Side-chain replacements in a minibinder against peptide deformylase

The binder covers a surface of Terrabacteria-group peptide deformylase made up of a pocket bordered by helix, strand and loop, an adjoining strand, and flanking loops. The 63-residue binder meets this surface with its amino terminus, two helices and the loops that follow them.

Target sequence: MTVHRILQATDPRDEAVLRRKASRVRRFDDPALERLIADMLETMRAYQGVGLAAPQIGVLQRVIVAELPAEREGQEEKARRPRTFVLCNPEITALSQEQQVGEEGCLSLAGWYGEVARAQAVEVRFQDRHGRRKKMRAEGFLARVLQHEIDHLEGILFTDRVTDLSTLVRPAEEGEEAPALSPASRAA

Starting binder sequence: MYIDAPRLLKALKQGKLRNPESLESLWEEIKFFANSPDTSEEQEKKYKKVLKEVEKVYKELAQ

A model of the two together, with the target as the first chain:
Amino acid sequence: MTVHRILQATDPRDEAVLRRKASRVRRFDDPALERLIADMLETMRAYQGVGLAAPQIGVLQRVIVAELPAEREGQEEKARRPRTFVLCNPEITALSQEQQVGEEGCLSLAGWYGEVARAQAVEVRFQDRHGRRKKMRAEGFLARVLQHEIDHLEGILFTDRVTDLSTLVRPAEEGEEAPALSPASRAA
Amino acid sequence: MYIDAPRLLKALKQGKLRNPESLESLWEEIKFFANSPDTSEEQEKKYKKVLKEVEKVYKELAQ
């Protein structure tokens, strides 16, 4: 299991990869796919991510992962394991008309935040790591994460979806100056 | 996708996050992470700083 470098859209070589459409996963129960999934999960956790797409570690395959922390329900005996999602060949098959506006950040655009409207709920068809066909409905934050990660498989960055560019910011760190060029100006 | 609590806190304090709907979403998301049993005590403190600042900004906008 390996923690990979996260490709950065601000580097032209990395951007070239991030902007490509990922290829379908065709082989399941394959050691290479299992290694990819394990590496993606370890990389996401090492960077304290809530979602990751394979192109972000330089692998142009249609694999995404997401992880929500355990929930606490009134009683303390609930399972404490994170909810981990592994989706191969995901496709959004339904989008709610209701939208949600929220802040998004991306590991491939380190330090940048922007307001993005997403569907409040989605239905996603996918294959699990064994190639079995699955369907899930997600809403709220999980729906946001899934829409964000699926965009990566199409070469779409969250900055492409920011409509009010004044909301796209990189909060200054000590000694930093505002970037001269916003990444949101690139056409799809 | 990820949540960078220190940078979000800075953005809030600099007046860069001002949309009430977005602030409500952020508050709910950060509260969810802050209350999770998987969140370390150190990370919980960072999330609580963000929550406090969101509440402050949201109240200011409601006036």
């Amino acid at each position: 299991m390996t923690v990979h470098r996260i490709l950065q859209a601000t580097d032209p070589r990395d951007e070239a990869v991030l902007r490509r459409k990922a290829s379908r996963v065709r082989r399941f129960d394959d050691p290479a796919l299992e290694r990819l999934i394990a590496d993606m999960l370890e990389t996401m956790r090492a960077y304290q991510g809530v979602g990751l797409a394979a192109p972000q570690i330089g692998v142009l395959q249609r694999v995404i992962v997401a992880e929500l922390p355990a929930e606490r329900e009134g009683q303390e005996e609930k399972a404490r394991r994170p909810r981990t999602f592994v989706l191969c060949n995901p496709e959004i098959t339904a989008l709610s008309q209701e939208q949600q506006v929220g802040e998004e950040g991306c590991l491939s655009l380190a330090g940048w935040y922007g307001e993005v409207a997403r569907a409040q709920a989605v239905e996603v068809r996918f294959q699990d790591r064994h190639g079995r066909r699955k369907k899930m409905r997600a809403e709220g934050f999980l729906a946001r994460v899934l829409q964000h990660e699926i965009d990566h498989l199409e070469g779409i960055l969250f900055t492409d979806r920011v409509t009010d560019l004044s909301t796209l910011v990189r909060p200054a760190e000590e000694g930093e100056e505002a970037p001269a060029l916003s990444p949101a100006s690139r056409a799809a | 996708m990820y949540i960078d609590a220190p940078r979000l806190l800075k953005a809030l304090k600099q007046g860069k996050l001002r949309n009430p709907e977005s602030l409500e979403s952020l508050w709910e998301e950060i509260k969810f992470f802050a209350n999770s049993p998987d969140t370390s005590e150190e990370q919980e403190k960072k999330y609580k700083k963000v929550l406090k600042e969101v509440e402050k900004v949201y109240k200011e906008l409601a006036q």

All structures and outcomes here are model predictions, and none has been checked by experiment. Each trial makes replacements in the parent, the best binder up to that point, and is compared with it.

Trial 1. With serine in place of Leu17 and threonine in place of Pro37, predicted binding trails far behind the parent's. These loop residues originally lie against target Glu103 and against target Ala70 and Arg80, respectively. The variant cannot be placed reliably, so its contacts offer no explanation.

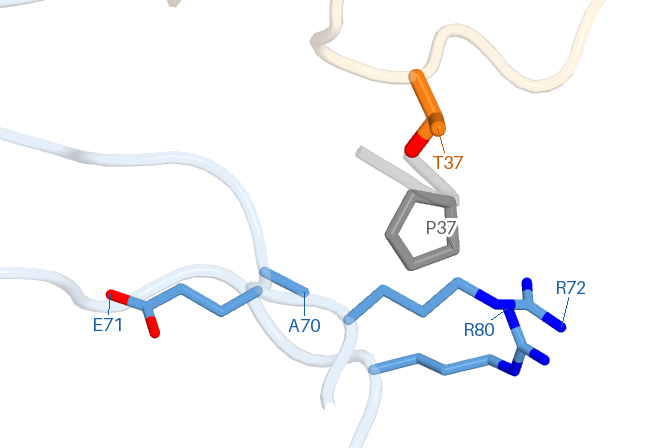
Threonine in place of Pro37, overlaid on the parent's pose near target Ala70 and Arg80, with the old side chain gray, the new one orange and target residues blue. Each close-up shows one of several predicted models, with close polar atoms joined by dashes; the text counts only contacts that most of the models share.

Trial 2. Tyrosine in place of Ala11 is a predicted setback for binding. In the first helix, alanine touches only target Pro171, whereas tyrosine also reaches Glu103, Tyr113 and Val169. However, binder Asp4 and Lys10 lose packing against the target, suggesting that the rigid ring displaces its neighbors.

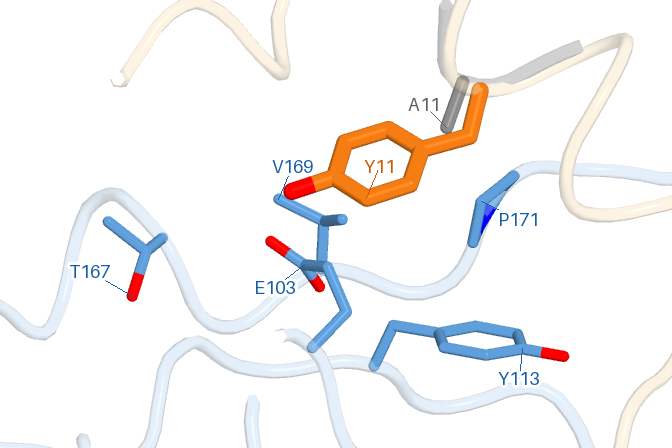
Tyrosine in place of Ala11, with target Glu103, Tyr113, Val169 and Pro171.

Trial 3. With tryptophan in place of both Tyr2 and Phe32, the modelled hold on the target loosens. Near the amino terminus, Trp2 stays against target Cys106 and Leu107, trading a hydrogen bond to Gly111 for bonds to Tyr47 and Gly105. In the second helix, Trp32 keeps target Pro69 and adds Leu68, Arg72 and Phe141. Binder Glu21 and Asp38 lose hydrogen bonds, so the larger rings may disturb the overall fit.

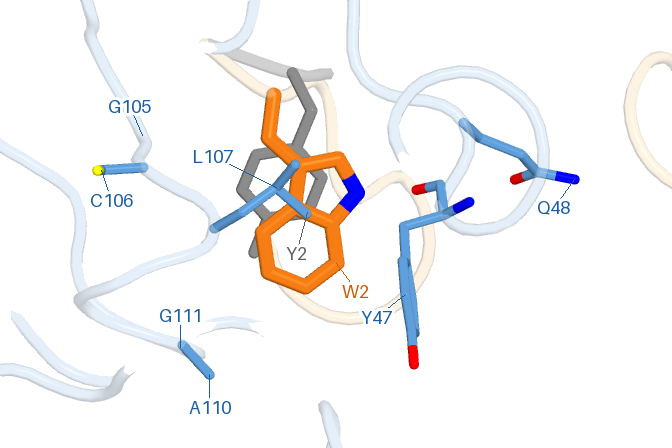
Tryptophan in place of Tyr2, with target Tyr47, Gly105, Cys106, Leu107 and Gly111.

Trial 4. If the binder carries tyrosine in place of Glu21 and valine in place of Asp38, it is expected to bind much less strongly. The original residues hydrogen-bond to the target backbone at Val101 and Ala70, respectively. Valine has no polar side chain to offer, but with no dependable pose the cause remains uncertain.

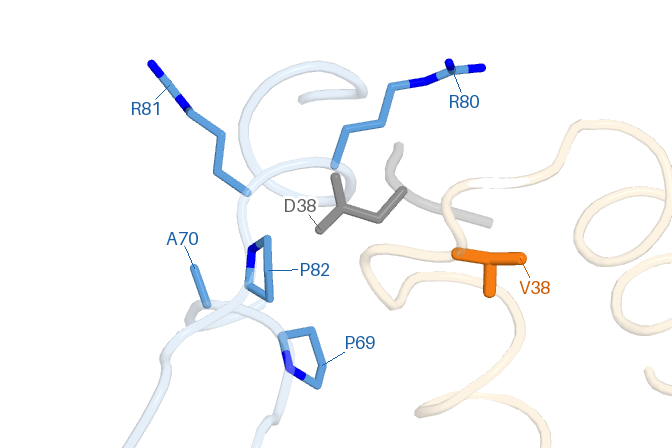
Valine in place of Asp38, with target Pro69, Ala70 and Arg80.

Trial 5. Phenylalanine in place of Glu29 and tyrosine in place of Phe32 give a compromised predicted affinity. Position 29, in the second helix, still rests on target Phe141, while Tyr32 adds contact with target Leu68 and a hydrogen bond to Pro69. The contacts do not explain the decline, although removing an acid near target Arg144 may contribute.

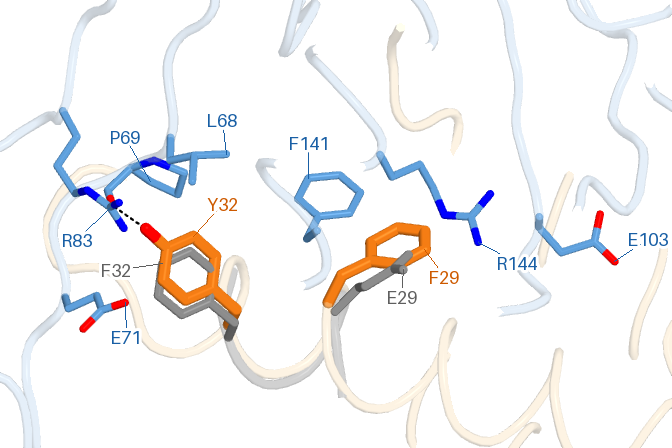
Phenylalanine in place of Glu29 and tyrosine in place of Phe32, with target Leu68, Pro69, Phe141 and Arg144.

Trial 6. Computed binding by the variant with valine in place of Leu8 and aspartate in place of Glu29 falls far below the parent's. The shorter side chains keep their respective target partners, Tyr113 and Phe141, and binder Glu21 loses a hydrogen bond. Reduced reach and poorer helix formation are plausible costs of either replacement.

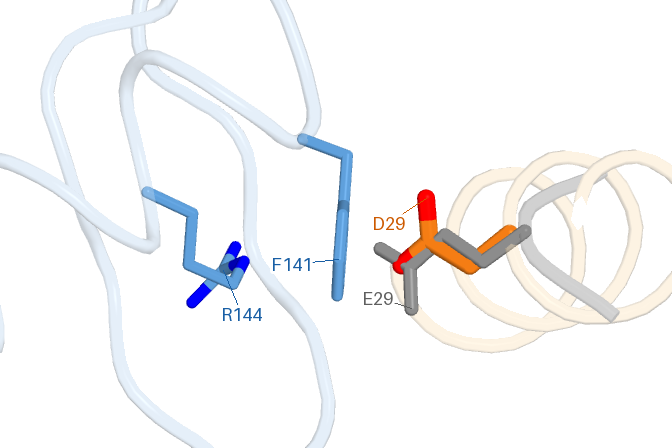
Aspartate in place of Glu29, with target Phe141 and Arg144.

Trial 7. Arginine in place of Glu29, together with valine in place of Pro37, is a large predicted setback. Arg29 remains on target Phe141 but brings positive charge near Arg144, which may repel it. Val37 exchanges target Arg80 for Arg72, while binder Leu17 and Asp38 lose contacts.

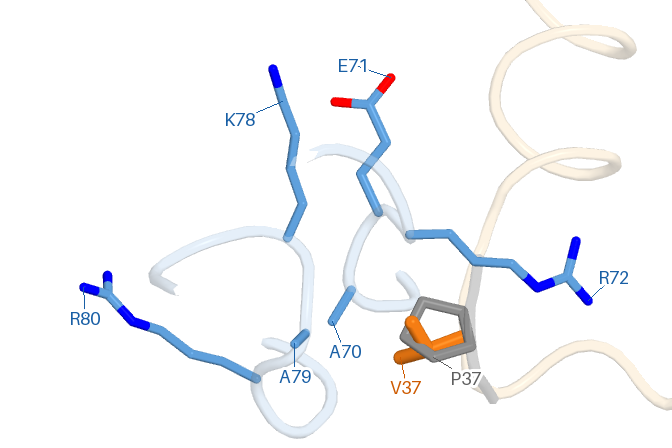
Valine in place of Pro37, with target Ala70, Arg72 and Arg80.

Trial 8. With alanine in place of Ser22, the predicted hold on the target tightens. This second-helix position gives up a hydrogen bond to target Glu115 but still lies against it and now touches Val101. Alanine favors helices and carries no hydroxyl to strip of water, which may outweigh the lost bond. This variant becomes the parent.

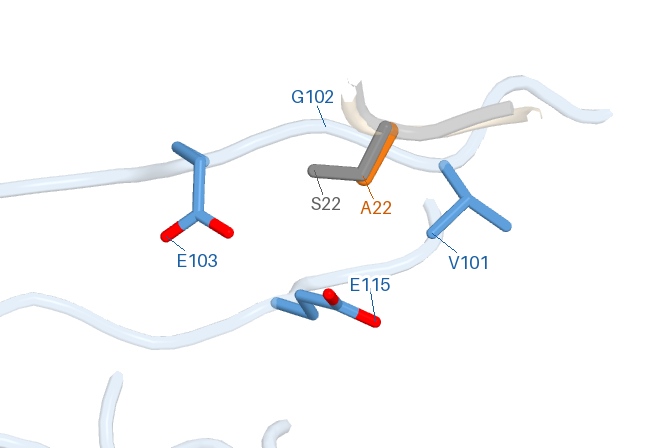
Alanine in place of Ser22, with target Val101 and Glu115.

Trial 9. Given phenylalanine in place of Leu8 and methionine in place of Phe33, the binder is expected to bind far less strongly. Phe8 adds target Glu103 to its Tyr113 contact. Met33, in the second helix, keeps target Val50 and Pro69 but loses Phe141, and binder Ser25, Ser36 and Pro37 also lose contacts. The original ring at position 33 may help seat the helix and following loop.

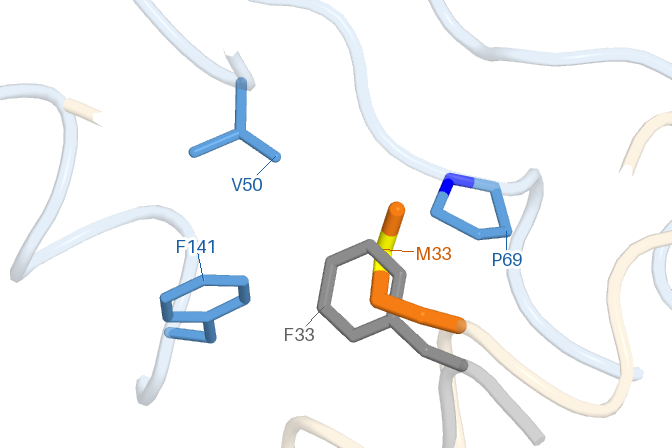
Methionine in place of Phe33, with target Val50, Pro69 and Phe141.

Trial 10. Tryptophan in place of Tyr2 and valine in place of Phe33 severely compromise the computed affinity. Trp2 sits as in trial 3. Val33 only grazes target Val50 and Pro69 and misses Phe141, while binder residues 36 to 38 lose contacts with target Ala70. This again suggests a need for the ring at position 33, though neither trial isolates it.

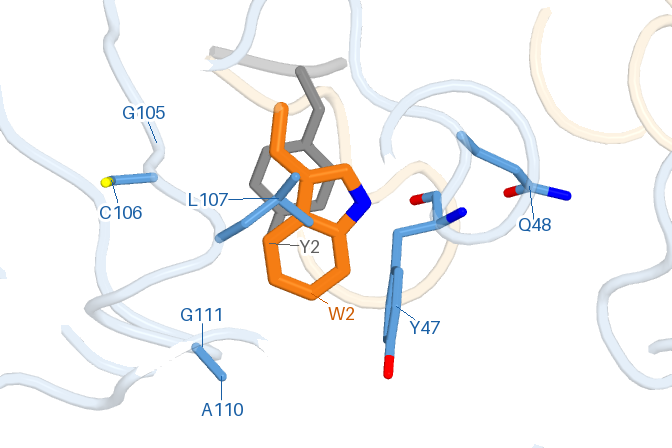
Tryptophan in place of Tyr2, with target Tyr47, Gly105, Cys106 and Leu107.

Trial 11. With leucine in place of Ala11 and threonine in place of Ser25, predicted binding surpasses the parent's. Leu11 extends from target Pro171 to Tyr113, Val169 and Arg170, perhaps fitting this largely nonpolar patch more flexibly than tyrosine. In the second helix, Thr25 preserves the hydrogen bond to target Val101 and adds packing along Gln100 to Gly102. Binder Arg7 also moves away from the like-charged target Arg170. Either replacement could account for the gain, and both pass into the new parent.

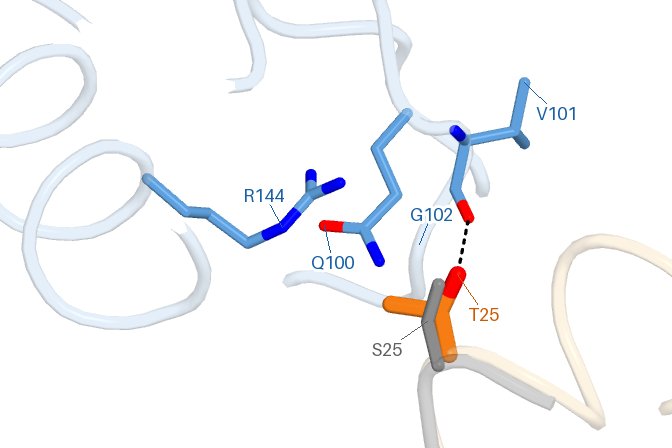
Threonine in place of Ser25, with target Gln100, Val101 and Gly102.

Trial 12. Asparagine in place of Glu29 is a setback for modelled binding. In this parent, Glu29 both rests on target Phe141 and forms a salt bridge with Arg144; neutral asparagine keeps only the former contact. A preference for a long acidic side chain would fit all four replacements tried here.

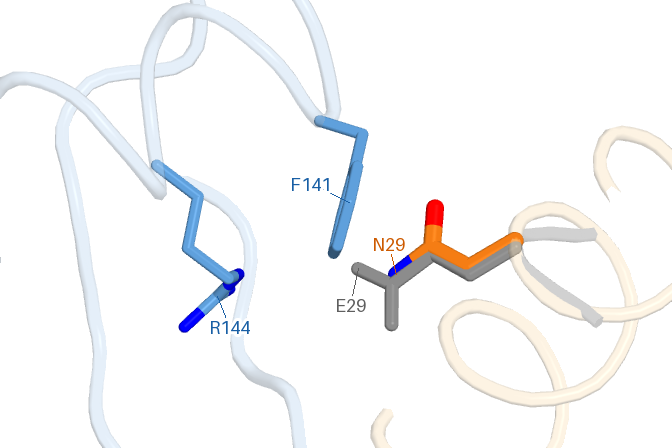
Asparagine in place of Glu29, with target Phe141 and Arg144.

Trial 13. With isoleucine in place of Tyr2, the predicted hold is essentially unchanged. Isoleucine retains packing on target Gly105 to Leu107 and adds Gln48, Gly49 and a backbone hydrogen bond to Gly105. These may offset the lost bond to target Gly111. The parent keeps tyrosine.

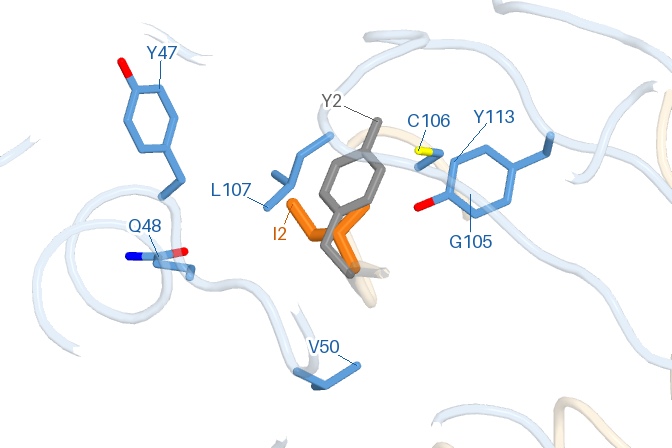
Isoleucine in place of Tyr2, with target Gln48, Gly105, Cys106 and Leu107.

Trial 14. With asparagine in place of Tyr2 and glutamine in place of Asp38, the binder is expected to bind less strongly. Asn2 hydrogen-bonds to target Cys106 but packs only on Leu107. Gln38 keeps the bond to target Ala70 and adds one to Arg80, yet packs on Pro82 instead of Pro69 and Ala70. Binder Arg7 and Leu11 lose contact with target Tyr113, so the new polar bonds may not repay the lost packing.

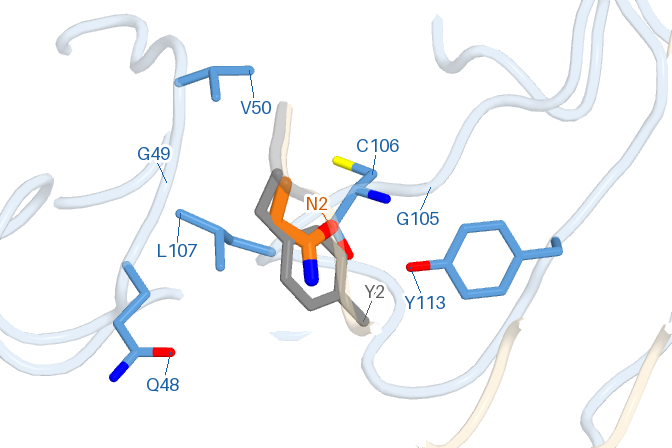
Asparagine in place of Tyr2, with target Gly105, Cys106, Leu107 and Tyr113.

Trial 15. Glutamate in place of Gln14 conserves the predicted affinity. Both first-helix residues lie against target Pro171 and Ala172 and hydrogen-bond to the latter's backbone, so the added charge appears to matter little. The parent keeps glutamine.

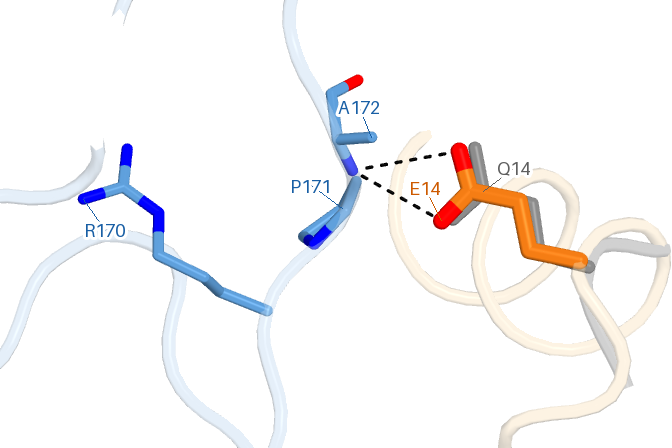
Glutamate in place of Gln14, with target Pro171 and Ala172.

Trial 16. Computed binding by the variant with leucine in place of Tyr2 and valine in place of Ala22 trails the parent's. Leu2 keeps the packing on target Gly105 to Leu107 but loses the Gly111 bond, without isoleucine's substitute. Val22 reaches beyond target Glu115 to Val101 through Glu103, and its branching may crowd this strand. Neither replacement is retained.

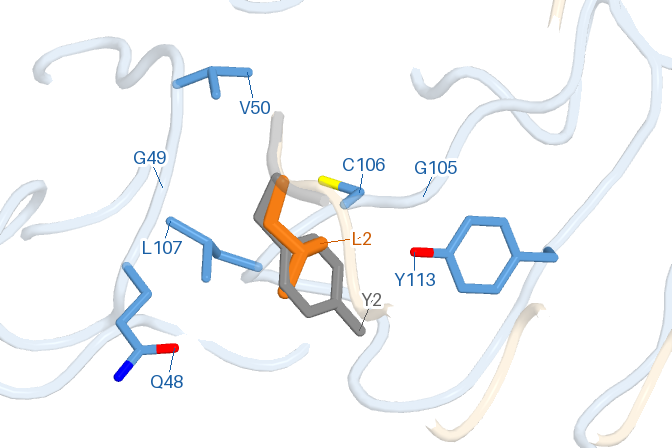
Leucine in place of Tyr2, with target Gly105, Cys106 and Leu107.

The best design overall is that of trial 11, carrying Leu11, Ala22 and Thr25. It has a confidently modelled interface and is predicted to bind far better than the starting binder.

Final binder sequence: MYIDAPRLLKLLKQGKLRNPEALETLWEEIKFFANSPDTSEEQEKKYKKVLKEVEKVYKELAQ

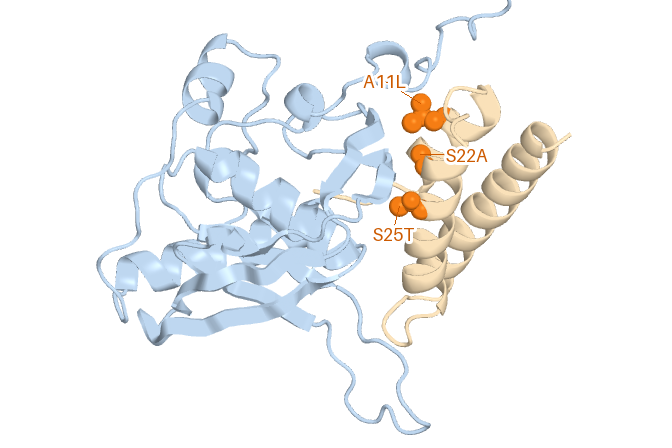
The final complex, with the target pale blue, the binder pale orange and side chains differing from the start as orange spheres.

The predictions favor a binder that combines close nonpolar packing with hydrogen bonds to the target backbone. Binder Met1, never varied, occupies the pocket lined by target Val50, Phe141, Val145 and His148, with tyrosine or isoleucine beside it at position 2. Leucines at binder positions 8 and 11 cover target Tyr113, the latter also reaching Val169 and Pro171, while position 14 accepts glutamine or glutamate. Along the target strand around Val101, the favored binder residues are a small alanine at 22 and a hydrogen-bonding threonine at 25. Glutamate at 29 pairs with target Arg144, and phenylalanines at 32 and 33 cover target Pro69, with the latter reaching Val50 and Phe141.

The predictions disfavor tyrosine at binder position 11 and asparagine at 29. On the weaker evidence of paired replacements, they also disfavor tryptophan or asparagine at 2, valine at 22, other substitutes for Glu29, loss of the ring at 33, and changes to Pro37 or Asp38. Additional contacts at one position are a poor guide when they cost the binder its fit elsewhere.